The target was a bacterial DUF2283 domain-containing protein, possibly just one domain of it, and the binder was a nanobody. Structures and effects on binding alike were computed, not measured, and rest on how a predicted interface was judged.

Target sequence: MRLLYDEHGDVLDVFFTEHESEVAKAGYELRKGIVLYLTAKMLPAQLTLVNYHRLTQLPAIHFDELAAHSGQIRKKLLRVVSTPPLSAILRIDPKTNYGHIMSPALLDVCVA

Starting design: EVQLVESGGGLVQAGGSLRLSCVASGITVEDYQLAWYRQPPGNERDWVATIFSGSTFYADSVKGRFTVSRDNAKNTLYLQMNSLEPEDTATYYCWDLADDIWGQGTLVTVSS

Computed backbone of the complex, before any changes:
């Protein structure tokens, strides 16, 4: 897992594959500024967080675009976000679709 | 058809070591996100470790003691368990995230 942080834009990119662009098939917006990219097998390829520091300071975030999905797509998205490595970054309640961004210290330990 | 077959469980003394194996068919362990879970007697299934794309992730309770790895030539996932404690007693399962397929499990008993 590799992290790239743009301090000027406050954008965090998390890459779960060796070649992030080669394996990503589709991007799924979970809410404005949070995009999960998946492979054709629905495996995590990349997560992008815009306004990362602001997001980490919010006590609750509504994942409204995730909530808008239904059927098999929603089931697969929930499976990915509720298991590591994604669950180490995003903590989402599947009943309410509210959650928060996990501590940067946990991300530093996973990367380091 | 995807199948996962765990083995290597048994009785071991506290402080001992054990290596579990999960042989996969119908998928390639190199290309998939695979995980170890465990179910202590009378309890729910708990996440233990995940491997995907050269990265590994561990539950806090096993970090530093357990190591997940794979042998691509044998299409096999491993869990090396060191410094075992009685609280590690459980049935251990491997899991294929993409297909939501579980193995049958292998029992590990750690005596005090």
């Amino acid at each position: 897992m590799r992290l790239l942080y743009d301090e000027h834009g406050d954008v965090l990119d998390v890459f779960f594959t060796e070649h992030e662009s080669e394996v990503a098939k589709a991007g799924y917006e979970l809410r404005k500024g949070i995009v999960l990219y998946l492979t054709a097998k629905m495996l995590p390829a990349q997560l992008t967080l815009v306004n990362y520091h602001r997001l980490t300071q919010l006590p609750a975030i509504h994942f409204d675009e995730l909530a808008a999905h239904s059927g098999q797509i929603r089931k697969k998205l929930l499976r990915v976000v509720s298991t590591p490595p994604l669950s180490a970054i995003l903590r989402i309640d599947p009943k309410t679709n509210y959650g928060h961004i996990m501590s940067p210290a946990l991300l530093d330990v996973c990367v380091a | 058809e995807v199948q996962l077959v765990e083995s290597g469980g048994g009785l071991v003394q506290a402080g001992g070591s054990l290596r579990l194996s999960c042989v996969a068919s119908g998928i390639t362990v190199e290309d998939y996100q695979l995980a170890w879970y465990r179910q202590p007697p009378g309890n729910e299934r708990d996440w233990v470790a995940t491997i995907f794309s050269g990265s590994t992730f561990y539950a806090d309770s096993v970090k530093g003691r357990f190591t997940v790895s794979r042998d691509n030539a044998k299409n096999t996932l491993y869990l090396q368990m060191n410094s075992l404690e009685p609280e590690d007693t459980a049935t251990y399962y491997c899991w294929d995230l993409a297909d939501d397929i579980w193995g049958q499990g292998t029992l590990v008993t750690v005596s005090s």

Residues are numbered sequentially along each chain, without an antibody numbering scheme. The binder's CDR2 lay against the target's Met1, Phe16 to Glu18, Leu43, Pro44 and Pro85. Its CDR3 met the target's helical Arg79 and Val80, along with Leu43 and Thr83. The binder's Tyr32, in CDR1, rested on the target's Lys41, while its Gln33 and framework Trp47 reached the target's Pro84. Each trial was compared with the baseline, the best design up to that point.

The first trial was L97T, in CDR3. The binder's Leu97 lay against the target's Arg79 and Val80, and its backbone formed a hydrogen bond with Arg79. The edit was predicted to weaken binding. The variant could not be placed reliably, so its contacts were unknown. Threonine is shorter and more polar than leucine, and probably covered this greasy patch less well.

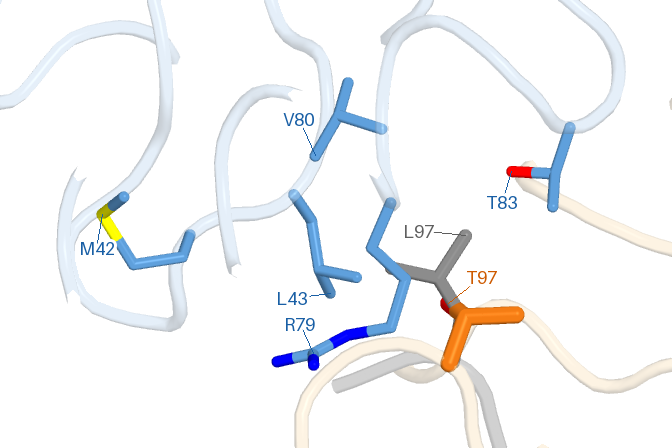
L97T beside the target's Arg79, Val80 and Thr83, with the old side chain in gray, the new one in orange and target residues in blue. Here and below, any dashes link polar atoms that lie close in one sampled model; the text goes by what most predictions agree on, which may be fewer bonds.

Next came Q33V, in CDR1, where the binder's glutamine made a hydrogen bond to the backbone of the target's Pro84. With valine, the complex was expected to form more readily, and the edit was carried forward. Val33 nestled against the target's Leu43 and Pro44, suggesting that nonpolar contact was worth more here than the hydrogen bond. CDR2 also adjusted: Thr50 reached the target's Pro84, Phe52 exchanged the target's Leu43 for Pro85, and Ser53 left the target's Thr17 and bonded to the backbone of Phe16.

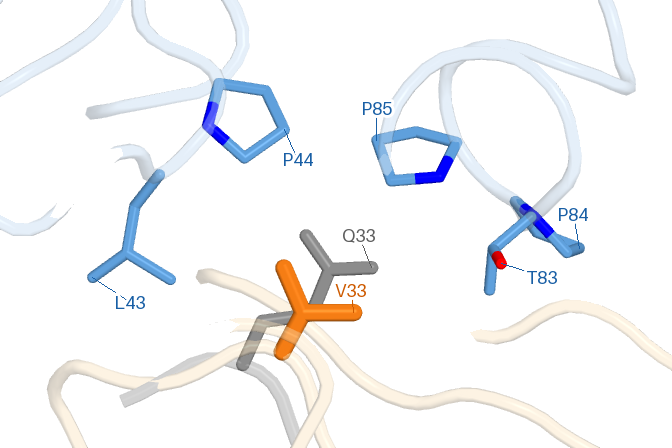
Q33V with the target's Leu43, Pro44 and Pro84.

F57Y added a hydroxyl to a CDR2 ring that now rested on the target's Pro84, Pro85 and Ala88. In the prediction, the binder performed like the baseline, and Phe57 stayed. Tyrosine kept those contacts and also touched the target's Met1. The shared ring probably did the work, since flat aromatic faces stack well against proline.

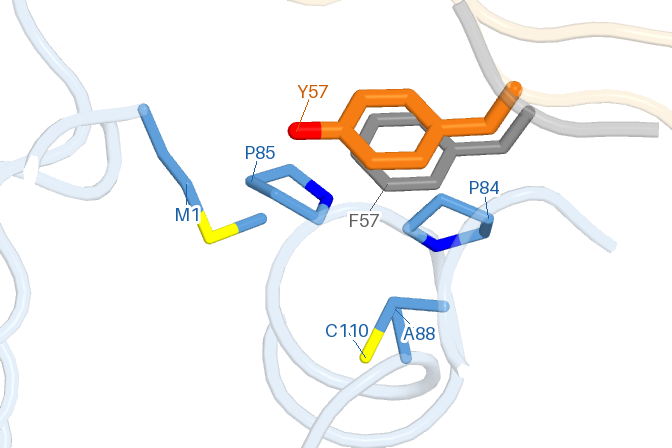
F57Y with the target's Met1, Pro84, Pro85 and Ala88.

S53A removed the hydroxyl from the binder's Ser53, the CDR2 residue hydrogen-bonded to the backbone of the target's Phe16. This left predicted binding essentially unchanged, and the edit was not kept. Alanine only grazed the target's Phe16 and Glu18, so the serine's bond had apparently contributed little.

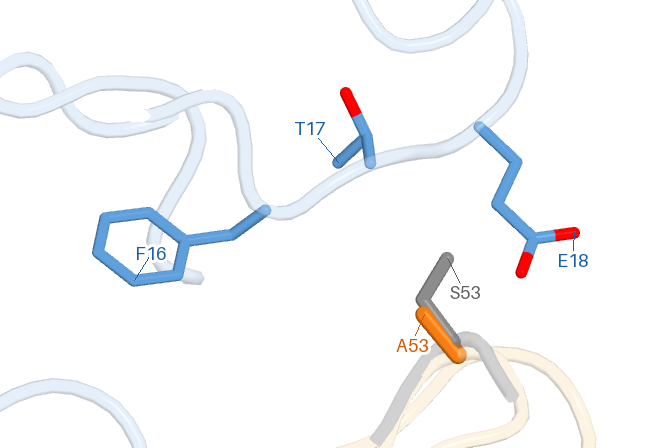
S53A with the target's Phe16, Thr17 and Glu18.

T50Y put a large aromatic side chain in place of the binder's Thr50, which touched the target's Pro84 from CDR2. The complex was predicted to form far less readily. No trustworthy arrangement emerged, and a plausible explanation was that the space beside the proline could not hold a ring.

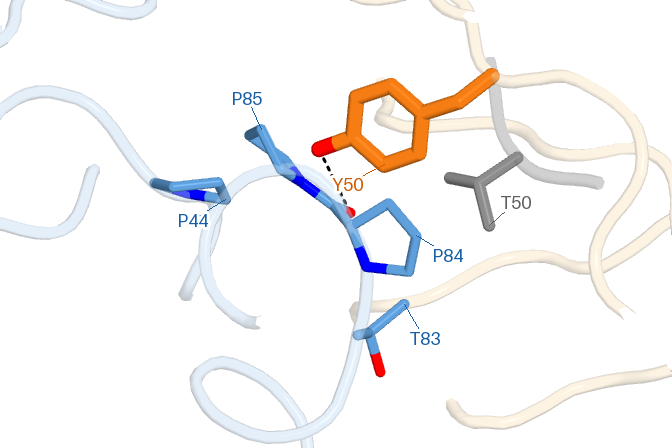
T50Y with the target's Pro44, Pro84 and Pro85.

T50F replaced the same threonine, next to the target's Pro84, with a ring that has no hydroxyl. This binder fell far below the baseline in the prediction, and its position on the target was again uncertain. The two results together pointed to bulk as the problem, although neither ruled out a role for threonine's own hydroxyl.

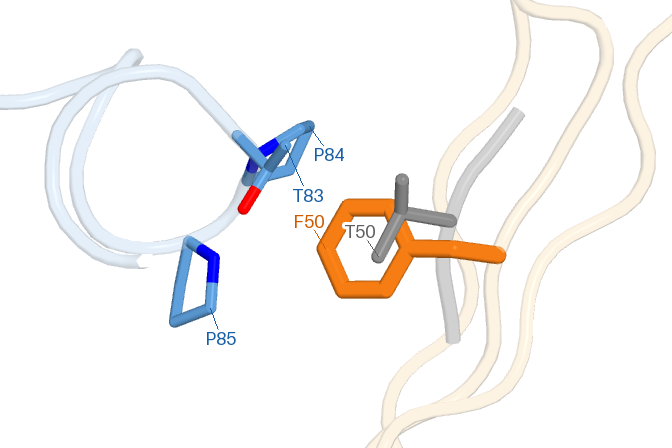
T50F with the target's Thr83, Pro84 and Pro85.

L97W returned to CDR3. In the current baseline, the binder's Leu97 touched the target's Val80 and Thr83 and retained its backbone bond to Arg79. Tryptophan was predicted to weaken binding greatly. The model gave no dependable placement, but the broad, rigid indole may have been too large to sit against the target's helix.

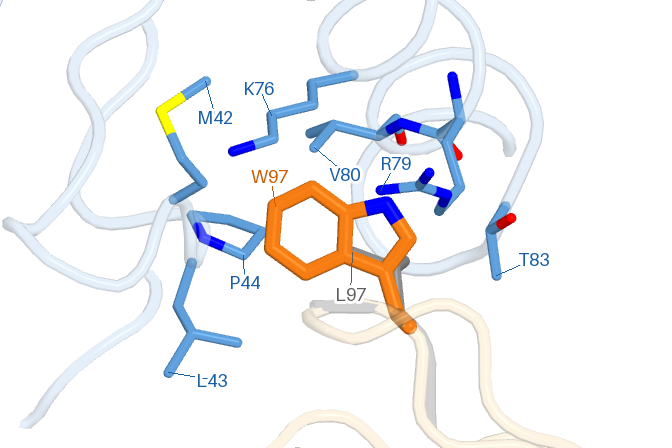
L97W laid onto the earlier design's pose, with the target's Arg79, Val80 and Thr83.

F57L exchanged the binder's ring on the target's Pro84, Pro85 and Ala88 for a branched aliphatic side chain. The complex was expected to form much less readily, and its geometry was unresolved. Leucine is hydrophobic too, so the contrast with tyrosine suggested that the prolines needed a flat face as well as a nonpolar one.

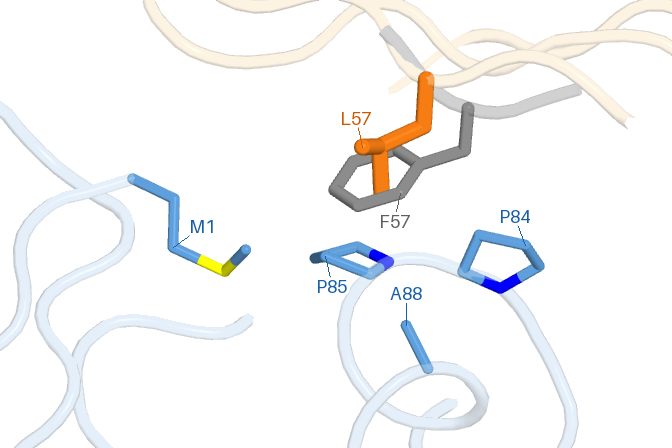
F57L with the target's Pro84, Pro85 and Ala88.

L97A trimmed the binder's leucine, which lay on the target's Val80 and Thr83, to a methyl group. The variant was computed to underperform the baseline by a wide margin, and it had no convincing pose. Alanine could in principle still make the backbone bond to the target's Arg79, which implicated the missing side chain. With threonine and tryptophan also disfavored, the site seemed to need a nonpolar group of about leucine's size.

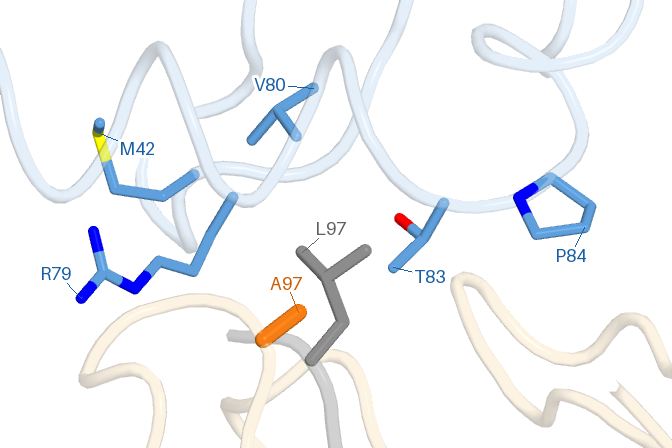
L97A with the target's Arg79, Val80 and Thr83.

F52L altered the CDR2 phenylalanine lying among the target's Phe16, Pro44 and Pro85. The edit sharply weakened predicted binding. The variant's contacts could not be read with confidence, but leucine probably lacked the breadth to span the target's aromatic ring and prolines.

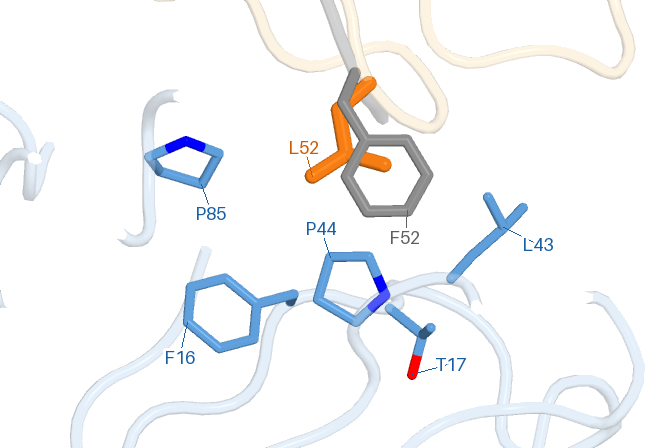
F52L with the target's Phe16, Pro44 and Pro85.

F52Y gave that same binder ring, among the target's Phe16, Pro44 and Pro85, a hydroxyl. The complex was predicted to form more readily, and Tyr52 joined Val33 in the baseline. Tyrosine preserved the ring's contacts and added a hydrogen bond to the backbone of the target's Pro44. The likely benefit was a polar anchor gained without giving up any packing.

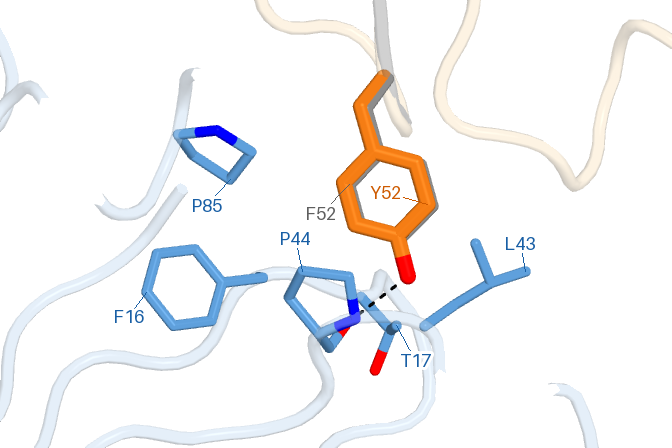
F52Y with the target's Phe16, Pro44 and Pro85.

V33L lengthened the binder's CDR1 side chain that touched the target's Leu43 and Pro44. This binder outperformed the baseline in the prediction, so leucine was carried forward. Leu33 contacted only the target's Pro44, while the binder's Tyr52 picked up Leu43 and lost Pro85, and its Phe57 drew away from Pro84 and Ala88. Leucine may have filled the space better, but these mixed changes did not clearly explain the gain.

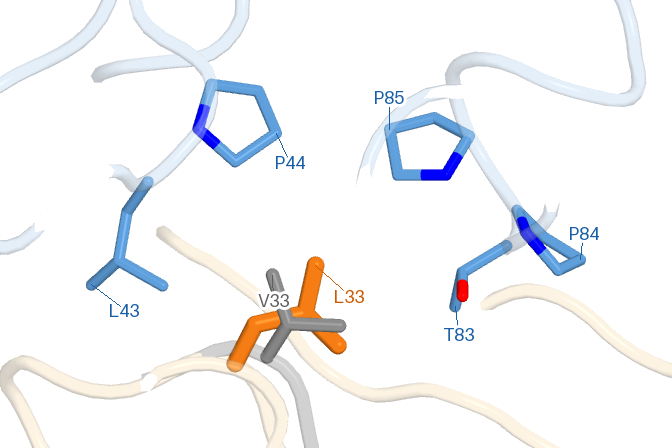
V33L with the target's Leu43, Pro44 and Pro84.

S53Y enlarged the binder's Ser53, which in this baseline formed a hydrogen bond with the backbone of the target's Glu18. The edit was predicted to strengthen binding and was kept. Tyr53 lay along the target's Thr17, Glu18 and Glu22 and made a hydrogen bond to Glu22. Elsewhere, the binder's Asp31 formed a salt bridge with the target's Lys41, while its Tyr52 and Phe57 regained the target's Pro85 and Pro84, respectively. Serine and alanine had probably both been too short to use this stretch of loop.

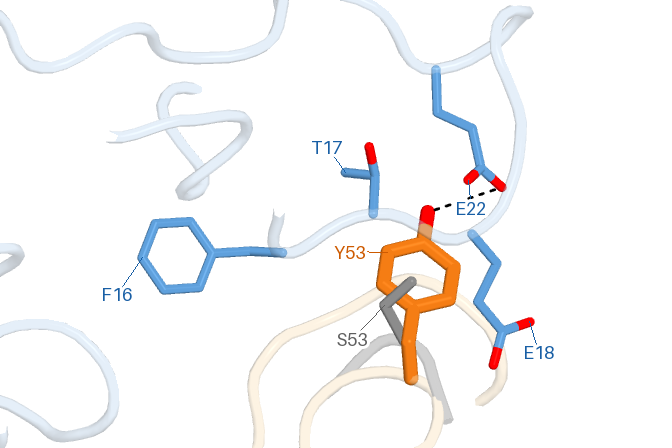
S53Y with the target's Thr17, Glu18 and Glu22.

Y52Q put a flexible amide in place of the binder's tyrosine, which touched the target's Phe16, Leu43, Pro44 and Pro85 and bonded to the Pro44 backbone. The complex was expected to form far less readily, and no credible binding mode was found. Glutamine can donate hydrogen bonds and leucine can make nonpolar contacts, yet neither had served here, which suggested that the ring was the main requirement.

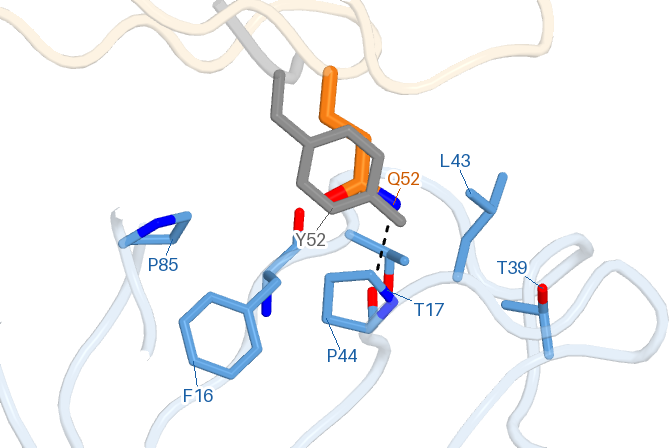
Y52Q with the target's Phe16, Leu43, Pro44 and Pro85.

F57M replaced the binder's ring, by then resting on the target's Met1, Pro84 and Pro85, with a flexible, sulfur-containing chain. The variant was predicted to underperform the baseline. Met57 still reached both prolines but lost the target's Met1, and the binder's Tyr52 slipped off Pro85. Methionine may have adapted to the surface better than leucine had, while still falling short of an aromatic ring.

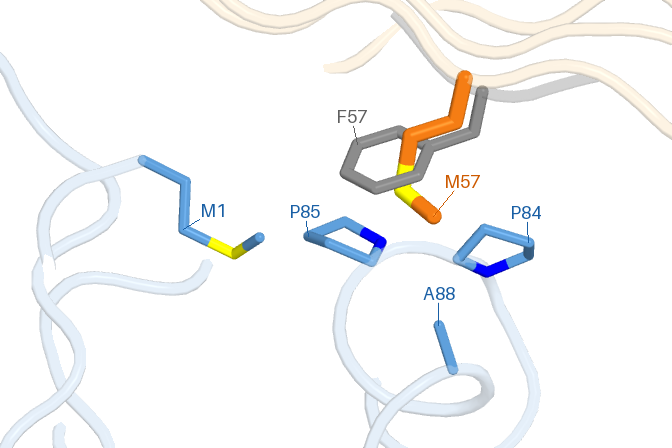
F57M with the target's Met1, Pro84 and Pro85.

D100W changed the CDR3 aspartate that lay against the target's Arg79 and formed a salt bridge with it. The edit greatly weakened predicted binding. Tryptophan still touched the arginine, but the charge pair was gone, as were the contact from the binder's Trp95 and the backbone bond from its Leu97. Leu97 gained the target's Leu43, while the binder's Tyr52 lost Pro85. The aspartate had probably held the arginine where the rest of CDR3 could engage it.

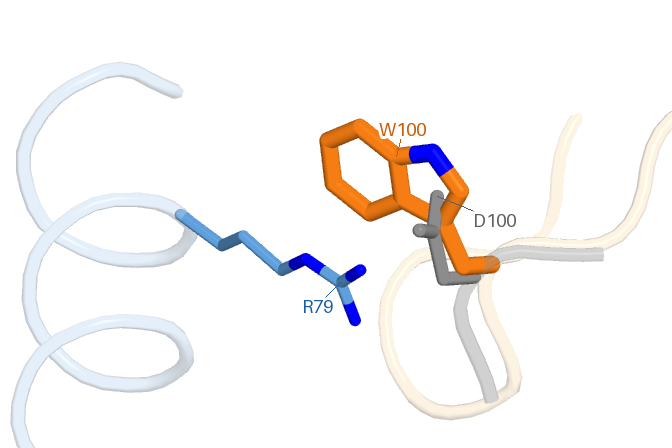
D100W with the target's Arg79.

S55Y enlarged the CDR2 serine that made a hydrogen bond to the backbone of the target's Met1. The complex was predicted to form less readily, and serine stayed. Tyr55 kept a bond to that backbone and added packing against the target's Met1 and Phe16, so the contacts did not explain the decline.

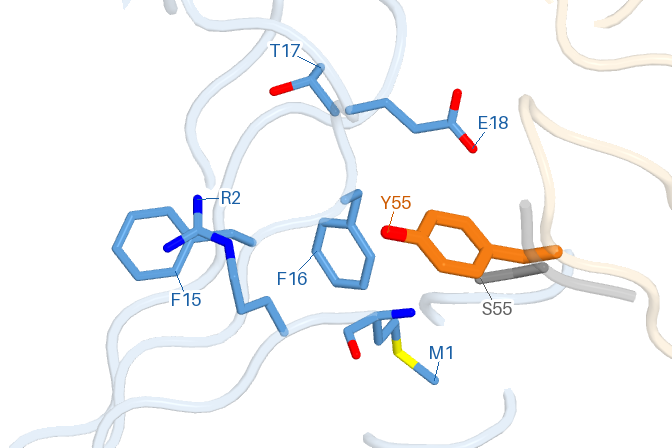
S55Y with the target's Met1 and Phe16.

The best design overall carried Q33L, reached by way of valine, together with F52Y and S53Y. It was predicted to bind far better than the starting design, and its interface was modelled with confidence.

Final design: EVQLVESGGGLVQAGGSLRLSCVASGITVEDYLLAWYRQPPGNERDWVATIYYGSTFYADSVKGRFTVSRDNAKNTLYLQMNSLEPEDTATYYCWDLADDIWGQGTLVTVSS

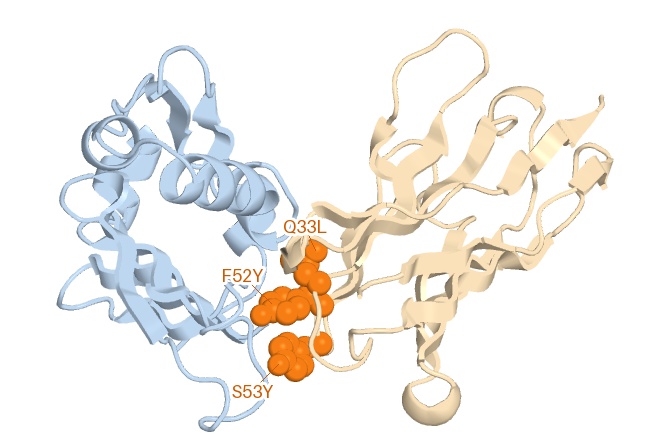
The whole final complex, with the target in pale blue, the binder in pale orange and the side chains that differ from the start as orange spheres.

Against this target, the predictions favored a nonpolar and aromatic center over Phe16, Leu43, Pro44, Pro84 and Pro85. Binder position 52 needed a ring, preferably a tyrosine able to bond to the target's Pro44 backbone. Position 57 accepted phenylalanine or tyrosine against the prolines, and position 33 did best with leucine. Around that center, the predictions favored tyrosine at binder position 53, reaching the target's Glu22, and leucine at 97, against the target's Val80 and Thr83. They also supported keeping the binder's Asp100 paired with the target's Arg79.

The changes to avoid, on these predictions, were removing the ring at binder position 52 or 57, adding one at 50 or 55, making 97 much smaller, larger or more polar, and trading the charge at 100 for bulk. Extra contacts alone were a poor guide: the favored side chains appeared to be those whose size, shape and polarity suited the patch of target they faced.